A binder for this site had to cover small nonpolar patches set among arginines and acidic side chains, along a surface made of both helices and loops. The target was a zinc finger DksA/TraR C4-type domain-containing protein from Micrococcales, and the starting design was a 64-residue minibinder with two helices. All structures and effects on binding described here were computed, and none was measured.

Target sequence: MDDVSQNSDVARDRAEQLASRRRDARAQLKEVESELAALRRSREGTADDDEHDPDGVPLSEQWSRLEGLRLARTEALVGIDEAAERMERGEGGRCRRCGAPIASARLAARPEATTCIDCAP

Starting binder: QSEEKERLSLKYDATHAKIEETYHELEQAMKSKKTSKKEIKKVRFRLKRLEKEKRETMKKVKKA

Structure prediction before any mutation:
Amino acid sequence: MDDVSQNSDVARDRAEQLASRRRDARAQLKEVESELAALRRSREGTADDDEHDPDGVPLSEQWSRLEGLRLARTEALVGIDEAAERMERGEGGRCRRCGAPIASARLAARPEATTCIDCAP
Amino acid sequence: QSEEKERLSLKYDATHAKIEETYHELEQAMKSKKTSKKEIKKVRFRLKRLEKEKRETMKKVKKA
């Protein structure tokens, strides 16, 4: 059985990059959510732990950082899914706002991009 | 003009990639029991600097 190969290494590389980034983001999100749950349980169970954090980070800052990471990973997953869906429709090389081609160097650096640079947020 | 915008576009995307790497580094630092408060603070400052650089680069893209 021959290797199934698309005639474009660029499209195959991008799809593999997106799949890898999706797996990483999901794993990171699960880990952050687990850490948030653990921090919540620690605060509920006793007064002896993270209030006086001798390692230097107050509980309120830990919460704020973990929530920021959770949001960032969630937003990354949304962007990755949008890019993957557009690729499945054959639209992955075009800007979703103006229709212009997205530069190949931009897609190599940022496989989840769905806009050209002019339309980027 | 077109070459300058392309160069700035690549810098914007490279800075974005460094931001994503720095988020990963921050997560690893917060998970590690050996990472000091000082080290976490350094990663956070680098993240803020990169985010500022990304915004400034976009301003230049818009002017180009």
């Amino acid at each position: 059985m021959d290797d199934v190969s698309q005639n474009s290494d660029v499209a195959r590389d991008r799809a593999e990059q997106l799949a890898s980034r999706r797996r990483d983001a999901r794993a990171q999100l699960k880990e952050v959510e687990s850490e948030l749950a653990a921090l919540r349980r620690s605060r509920e169970g006793t007064a002896d732990d993270d209030e006086h954090d001798p390692d230097g980070v107050p509980l309120s800052e830990q919460w704020s950082r973990l929530e920021g990471l959770r949001l960032a990973r969630t937003e990354a997953l949304v962007g990755i899914d949008e890019a993957a869906e557009r690729m499945e429709r054959g639209e992955g090389g075009r800007c979703r706002r103006c229709g212009a081609p997205i530069a190949s160097a931009r897609l190599a650096a940022r496989p989840e991009a769905t806009t050209c640079i002019d339309c980027a947020p | 003009q077109s070459e300058e915008k392309e160069r700035l576009s690549l810098k914007y995307d490279a800075t974005h990639a460094k931001i994503e790497e720095t988020y990963h580094e921050l997560e690893q630092a917060m998970k590690s029991k050996k990472t000091s408060k000082k080290e976490i603070k350094k990663v956070r400052f680098r993240l803020k600097r990169l985010e500022k650089e990304k915004r400034e680069t976009m301003k230049k893209v818009k002017k180009a």

Each variant was made from the parent sequence, meaning the best design up to that point.

## Variant 1: A17I

A17I, in the binder's first helix, made the modelled interaction stronger. Alanine had no steady contact with the target, whereas isoleucine reached target A109, probably adding buried nonpolar surface. Elsewhere, binder M30 gained contact with target Q62, while binder H24 and E27 lost theirs with target Q28. The change was carried forward.

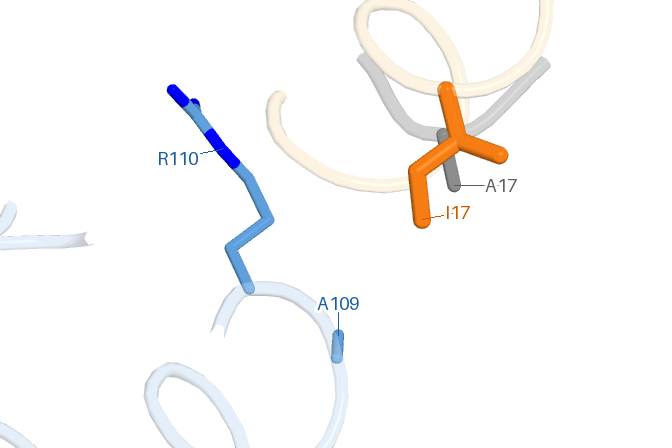
A17I near target A109 and R110, with the old side chain gray, the new one orange and target residues blue. Dashes in these pictures mark polar contacts in a single prediction; a bond that most other predictions lack is treated as absent in the text.

## Variant 2: Y12E and M30S

Y12E and M30S together gave a poorer predicted binder and were dropped. Binder Y12 had rested against target I117 and A120 and hydrogen-bonded to the P121 backbone. Glutamate kept only I117 of these, though it added salt bridges to target R106 and R110. Further along the first helix, M30 had covered target Q62, R65 and L66, while serine only grazed R65. Lost packing plausibly outweighed the new charge pairs, but neither change was tested alone.

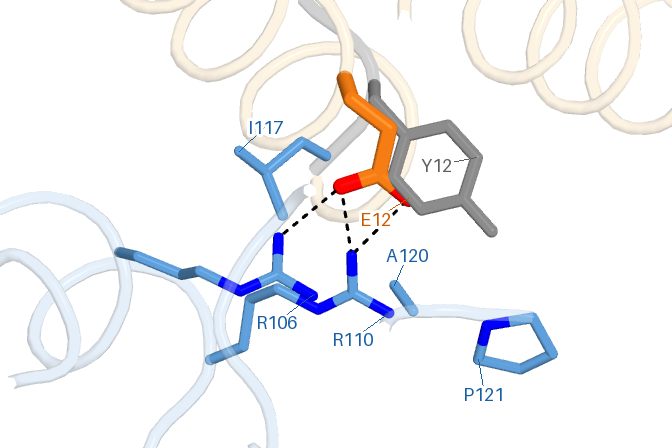
Y12E with target R106, R110, I117, A120 and P121.

## Variant 3: E27L

With E27L, predicted affinity was higher. The first-helix glutamate had lain against target V32 and L69, close to the like charge of target E31. Leucine contacted all three as well as target Q28, and the binder's own Q28 gained a hydrogen bond to target E31. The change probably relieved repulsion while better matching a nonpolar patch. L27 joined the parent sequence.

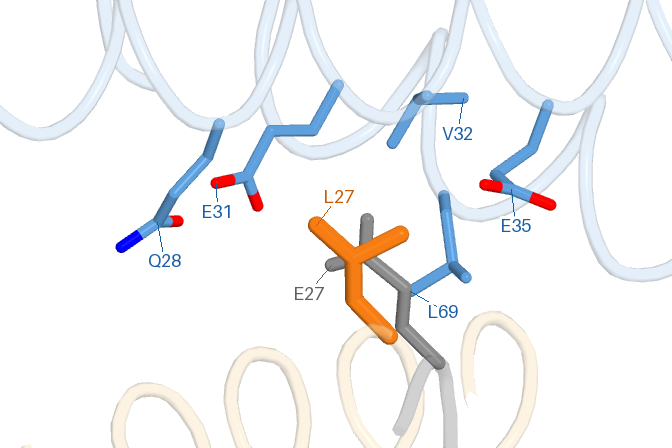
E27L among target Q28, E31, V32, E35 and L69.

## Variant 4: D13H and K37R

The combination of D13H and K37R was computed to be strongly unfavorable and was discarded. In the parent sequence, first-helix D13 formed salt bridges with target R106 and R110, and second-helix K37 touched target G56. The variant could not be placed reliably on the target, so its contacts were unknown. Losing the carboxylate between two arginines seemed the likelier cause, since K37R preserved its charge.

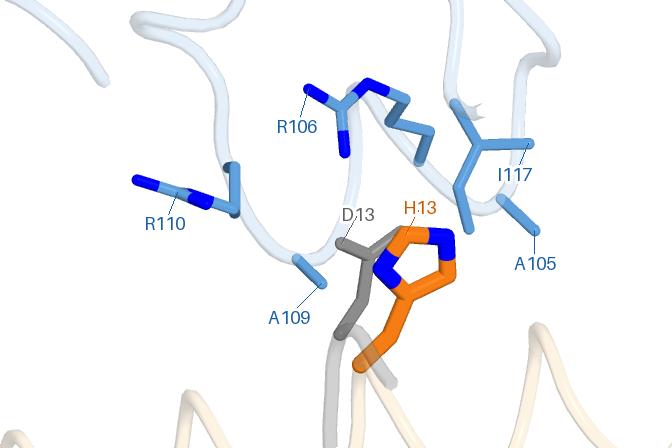
D13H near target A105, R106, A109, R110 and I117.

## Variant 5: K5G

The K5G variant was predicted to bind more weakly, so lysine stayed. Near the start of the first helix, K5 had leaned on target I117 and paired with target D118. Glycine made no lasting contact, and its flexibility may also have destabilized the helix.

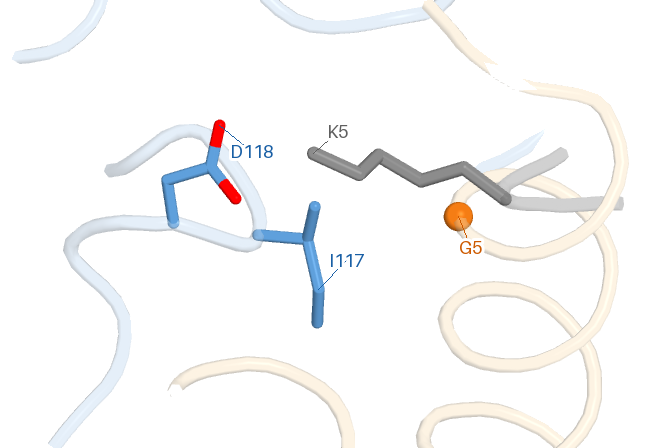
K5G beside target I117 and D118.

## Variant 6: H16K and L27E

H16K with L27E made the modelled interaction much weaker, and neither was kept. No dependable bound arrangement emerged. Binder H16 had lain against target R110 and hydrogen-bonded to it, and binder L27 had covered the patch around target V32 and L69. Because L27E merely restored a residue that earlier designs had accommodated, suspicion fell mainly on H16K, which would put a positive charge beside an arginine.

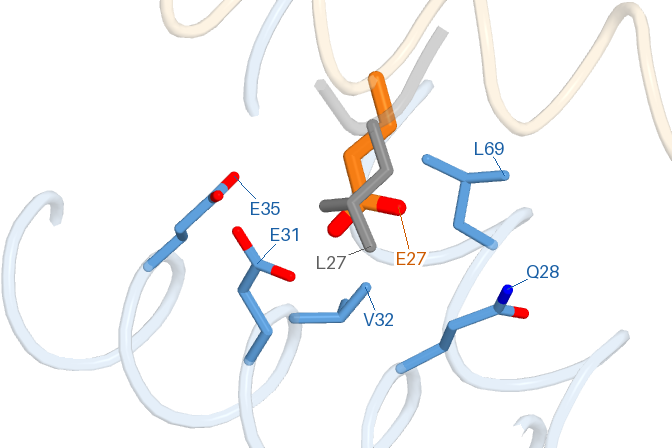
L27E with target Q28, E31, V32, E35 and L69.

## Variant 7: K37V and M58I

K37V and M58I, at opposite ends of the second helix, left predicted affinity about the same. Valine kept the contact with target G56 and added V57, while isoleucine kept target A120 and added I117. Binder K62 also gained a hydrogen bond to the target A120 backbone. These extra contacts brought no evident benefit, and the parent sequence was retained.

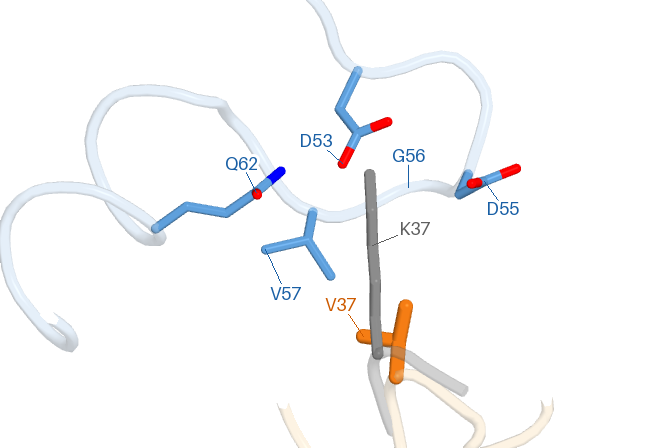
K37V near target D53, D55, G56, V57 and Q62.

## Variant 8: K41D

K41D was computed to be roughly neutral and was not adopted. This second-helix lysine had no stable partner on the target. Aspartate formed a salt bridge with target R65 but also approached target E61, so attraction and repulsion may have offset each other.

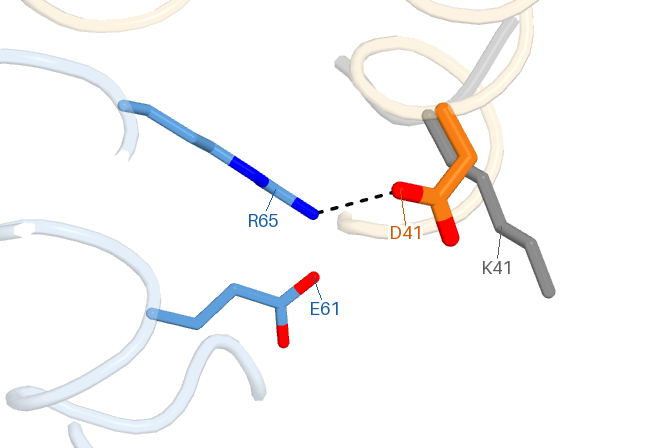
K41D with target E61 and R65.

## Variant 9: K37G

K37G made little difference to the modelled interaction. The lysine's contact with target G56 gave way to faint contacts with target D55 and V57, suggesting that this side chain contributed little at the loop. The parent sequence kept K37.

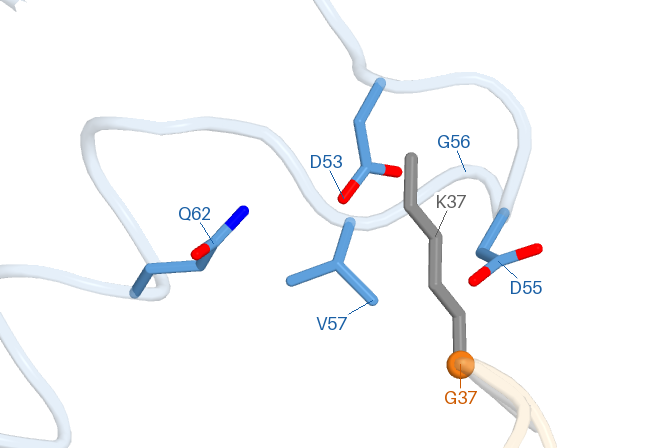
K37G near target D55, G56 and V57.

## Variant 10: V61N

Predicted affinity was lower with V61N, which was set aside. Valine, near the end of the second helix, had sat against target I117, whereas asparagine only brushed I117 and D118. Binder K5 also lost its contact with target I117, although binder M58 gained one. A polar amide appeared to be a poor cover for this hydrophobic side chain.

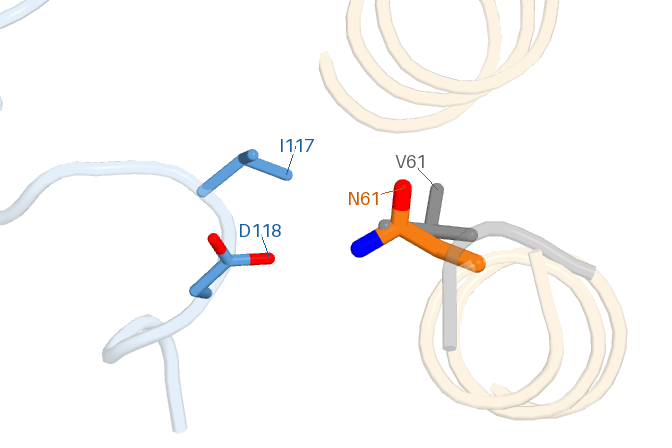
V61N beside target I117 and D118.

## Variant 11: M58L

M58L gave an equally good predicted binder, or nearly so, and was not carried forward. Leucine met target A120 as methionine had, consistent with a conservative swap. Binder H16 gained a hydrogen bond to target E112, while binder Y12 lost its bond to the target P121 backbone.

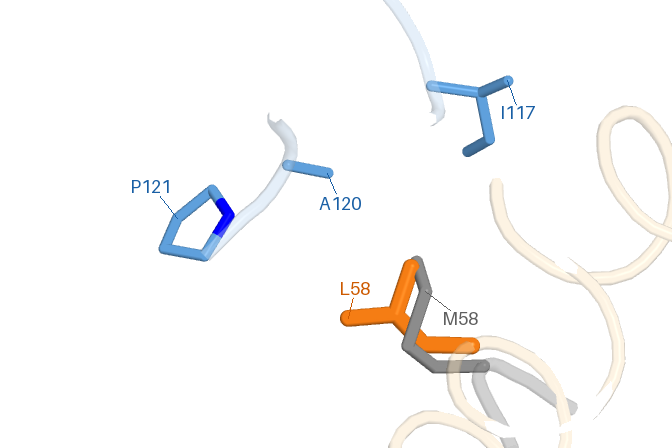
M58L with target I117, A120 and P121.

## Variant 12: K31S

The K31S variant was predicted to bind about as tightly as the parent sequence, which stayed as it was. The first-helix lysine had formed a salt bridge with target E31 and touched E35. Serine hydrogen-bonded to target E31 instead, and binder Q28 lost its bond to that residue. The salt bridge therefore seemed replaceable.

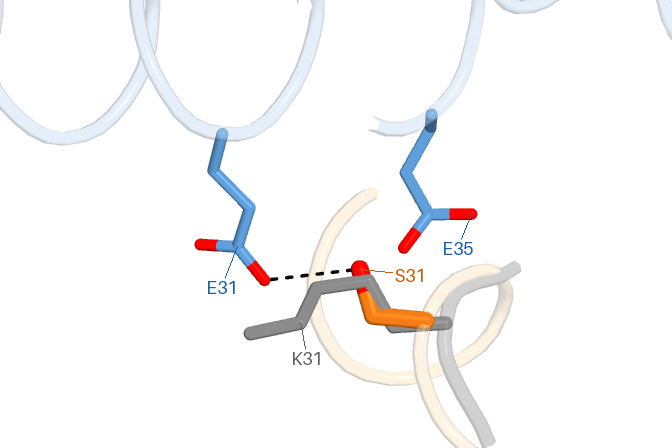
K31S beside target E31 and E35.

## Variant 13: R44Y

R44Y, in the second helix, was computed to be favorable. Arginine had paired with target E61 but also pressed against the positively charged target R65. Tyrosine gave up the salt bridge and still lay against R65. Removing the repulsion while offering an aromatic surface probably mattered more than the lost charge pair. Y44 entered the parent sequence.

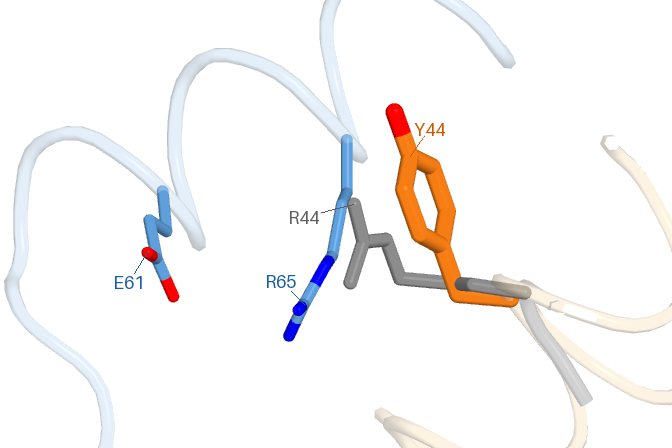
R44Y with target E61 and R65.

## Variant 14: S9M and D13N

S9M and D13N produced a far poorer predicted binder and were rejected. Binder S9 had sat against target I117, and binder D13 had bridged target R106 and R110. The variant's placement was too uncertain to assign contacts. Asparagine resembles aspartate in shape but lacks its charge, so this result, like that of variant 4, pointed toward a need for the carboxylate. Crowding by the larger methionine could not be excluded.

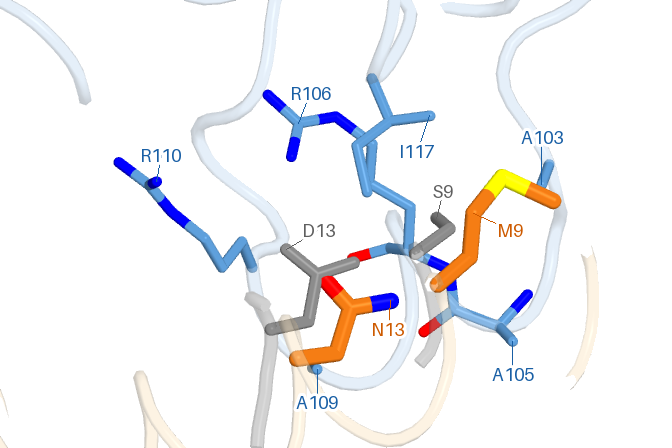
D13N and S9M near target A105, R106, A109, R110 and I117.

## Variant 15: K41T

After K41T, predicted affinity was essentially unchanged. Lysine had made only glancing contact with target R65, and threonine hydrogen-bonded to it. That uncharged interaction apparently added little, and the change was not kept.

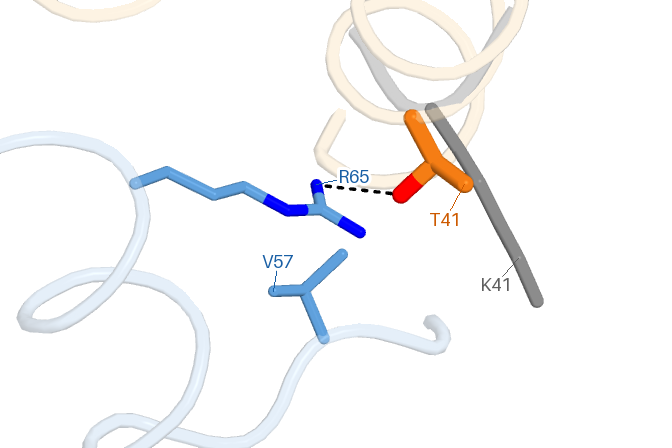
K41T with target V57 and R65.

## Variant 16: K41D

K41D, now made in a parent sequence containing Y44, strengthened the modelled interaction and was retained. Where lysine had skimmed target R65, aspartate again formed a salt bridge, still close to target E61. Binder I40 also gained contact with target V57. The aspartate's partners matched those in variant 8, so they did not explain the different outcome. The two backgrounds differed only at binder position 44, and the earlier arginine, a helical turn away, may have competed for the carboxylate.

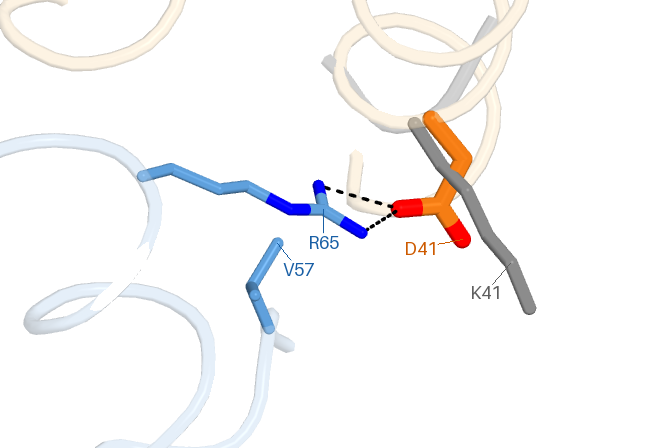
K41D with target V57 and R65.

## Variant 17: Y23Q and M58R

The variant carrying Y23Q and M58R was predicted to bind more tightly, and both changes were kept. In the first helix, tyrosine had contacted target L69 and A72, while glutamine retained L69 and hydrogen-bonded to target R73. In the second, methionine had rested on target A120, while arginine hydrogen-bonded to the backbone of A120 and P121 and lay against P121. Among other shifts, binder L27 lost contact with target Q28, and binder K62 lost its bond to the target D118 backbone. The new hydrogen bonds plausibly supplied the gain, but the two changes could not be credited separately.

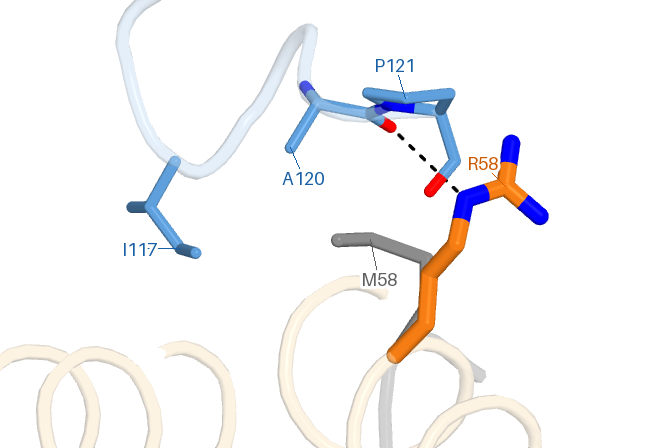
M58R with target I117, A120 and P121.

## The final design

The best design combined A17I, Y23Q, E27L, K41D, R44Y and M58R. Its predicted affinity was far higher than that of the start, and its interface was modelled with confidence.

Final binder: QSEEKERLSLKYDATHIKIEETQHELLQAMKSKKTSKKEIDKVYFRLKRLEKEKRETRKKVKKA

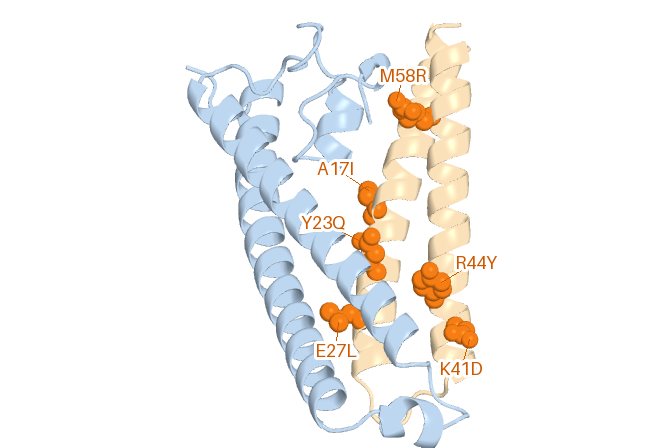
The final complex, with the target pale blue, the binder pale orange and side chains that differ from the start as orange spheres.

## What the predictions favored

The first helix carried most of the interface. The predictions favored aspartate at binder position 13, facing target R106 and R110, with histidine at 16 beside it. Every large loss involved one of these two positions, though always alongside another change. Nonpolar side chains were preferred at binder position 17 against target A109, at 27 against target V32 and L69, and at 61 against target I117. Binder K5 was worth keeping opposite target D118, as were Y12 and M30, judged as a pair.

Around target R65, the models preferred tyrosine at binder position 44 and, once that was present, aspartate at 41. Binder Q23 and R58 were favored together as hydrogen-bonding partners for target R73 and the target's terminal backbone. Binder positions 31 and 37 appeared more permissive.

The predictions argued against an acid at binder position 27 beside target E31, a positive charge at 16 or 44 beside the target's arginines, loss of the charge at 13, and thinning the packing around target I117.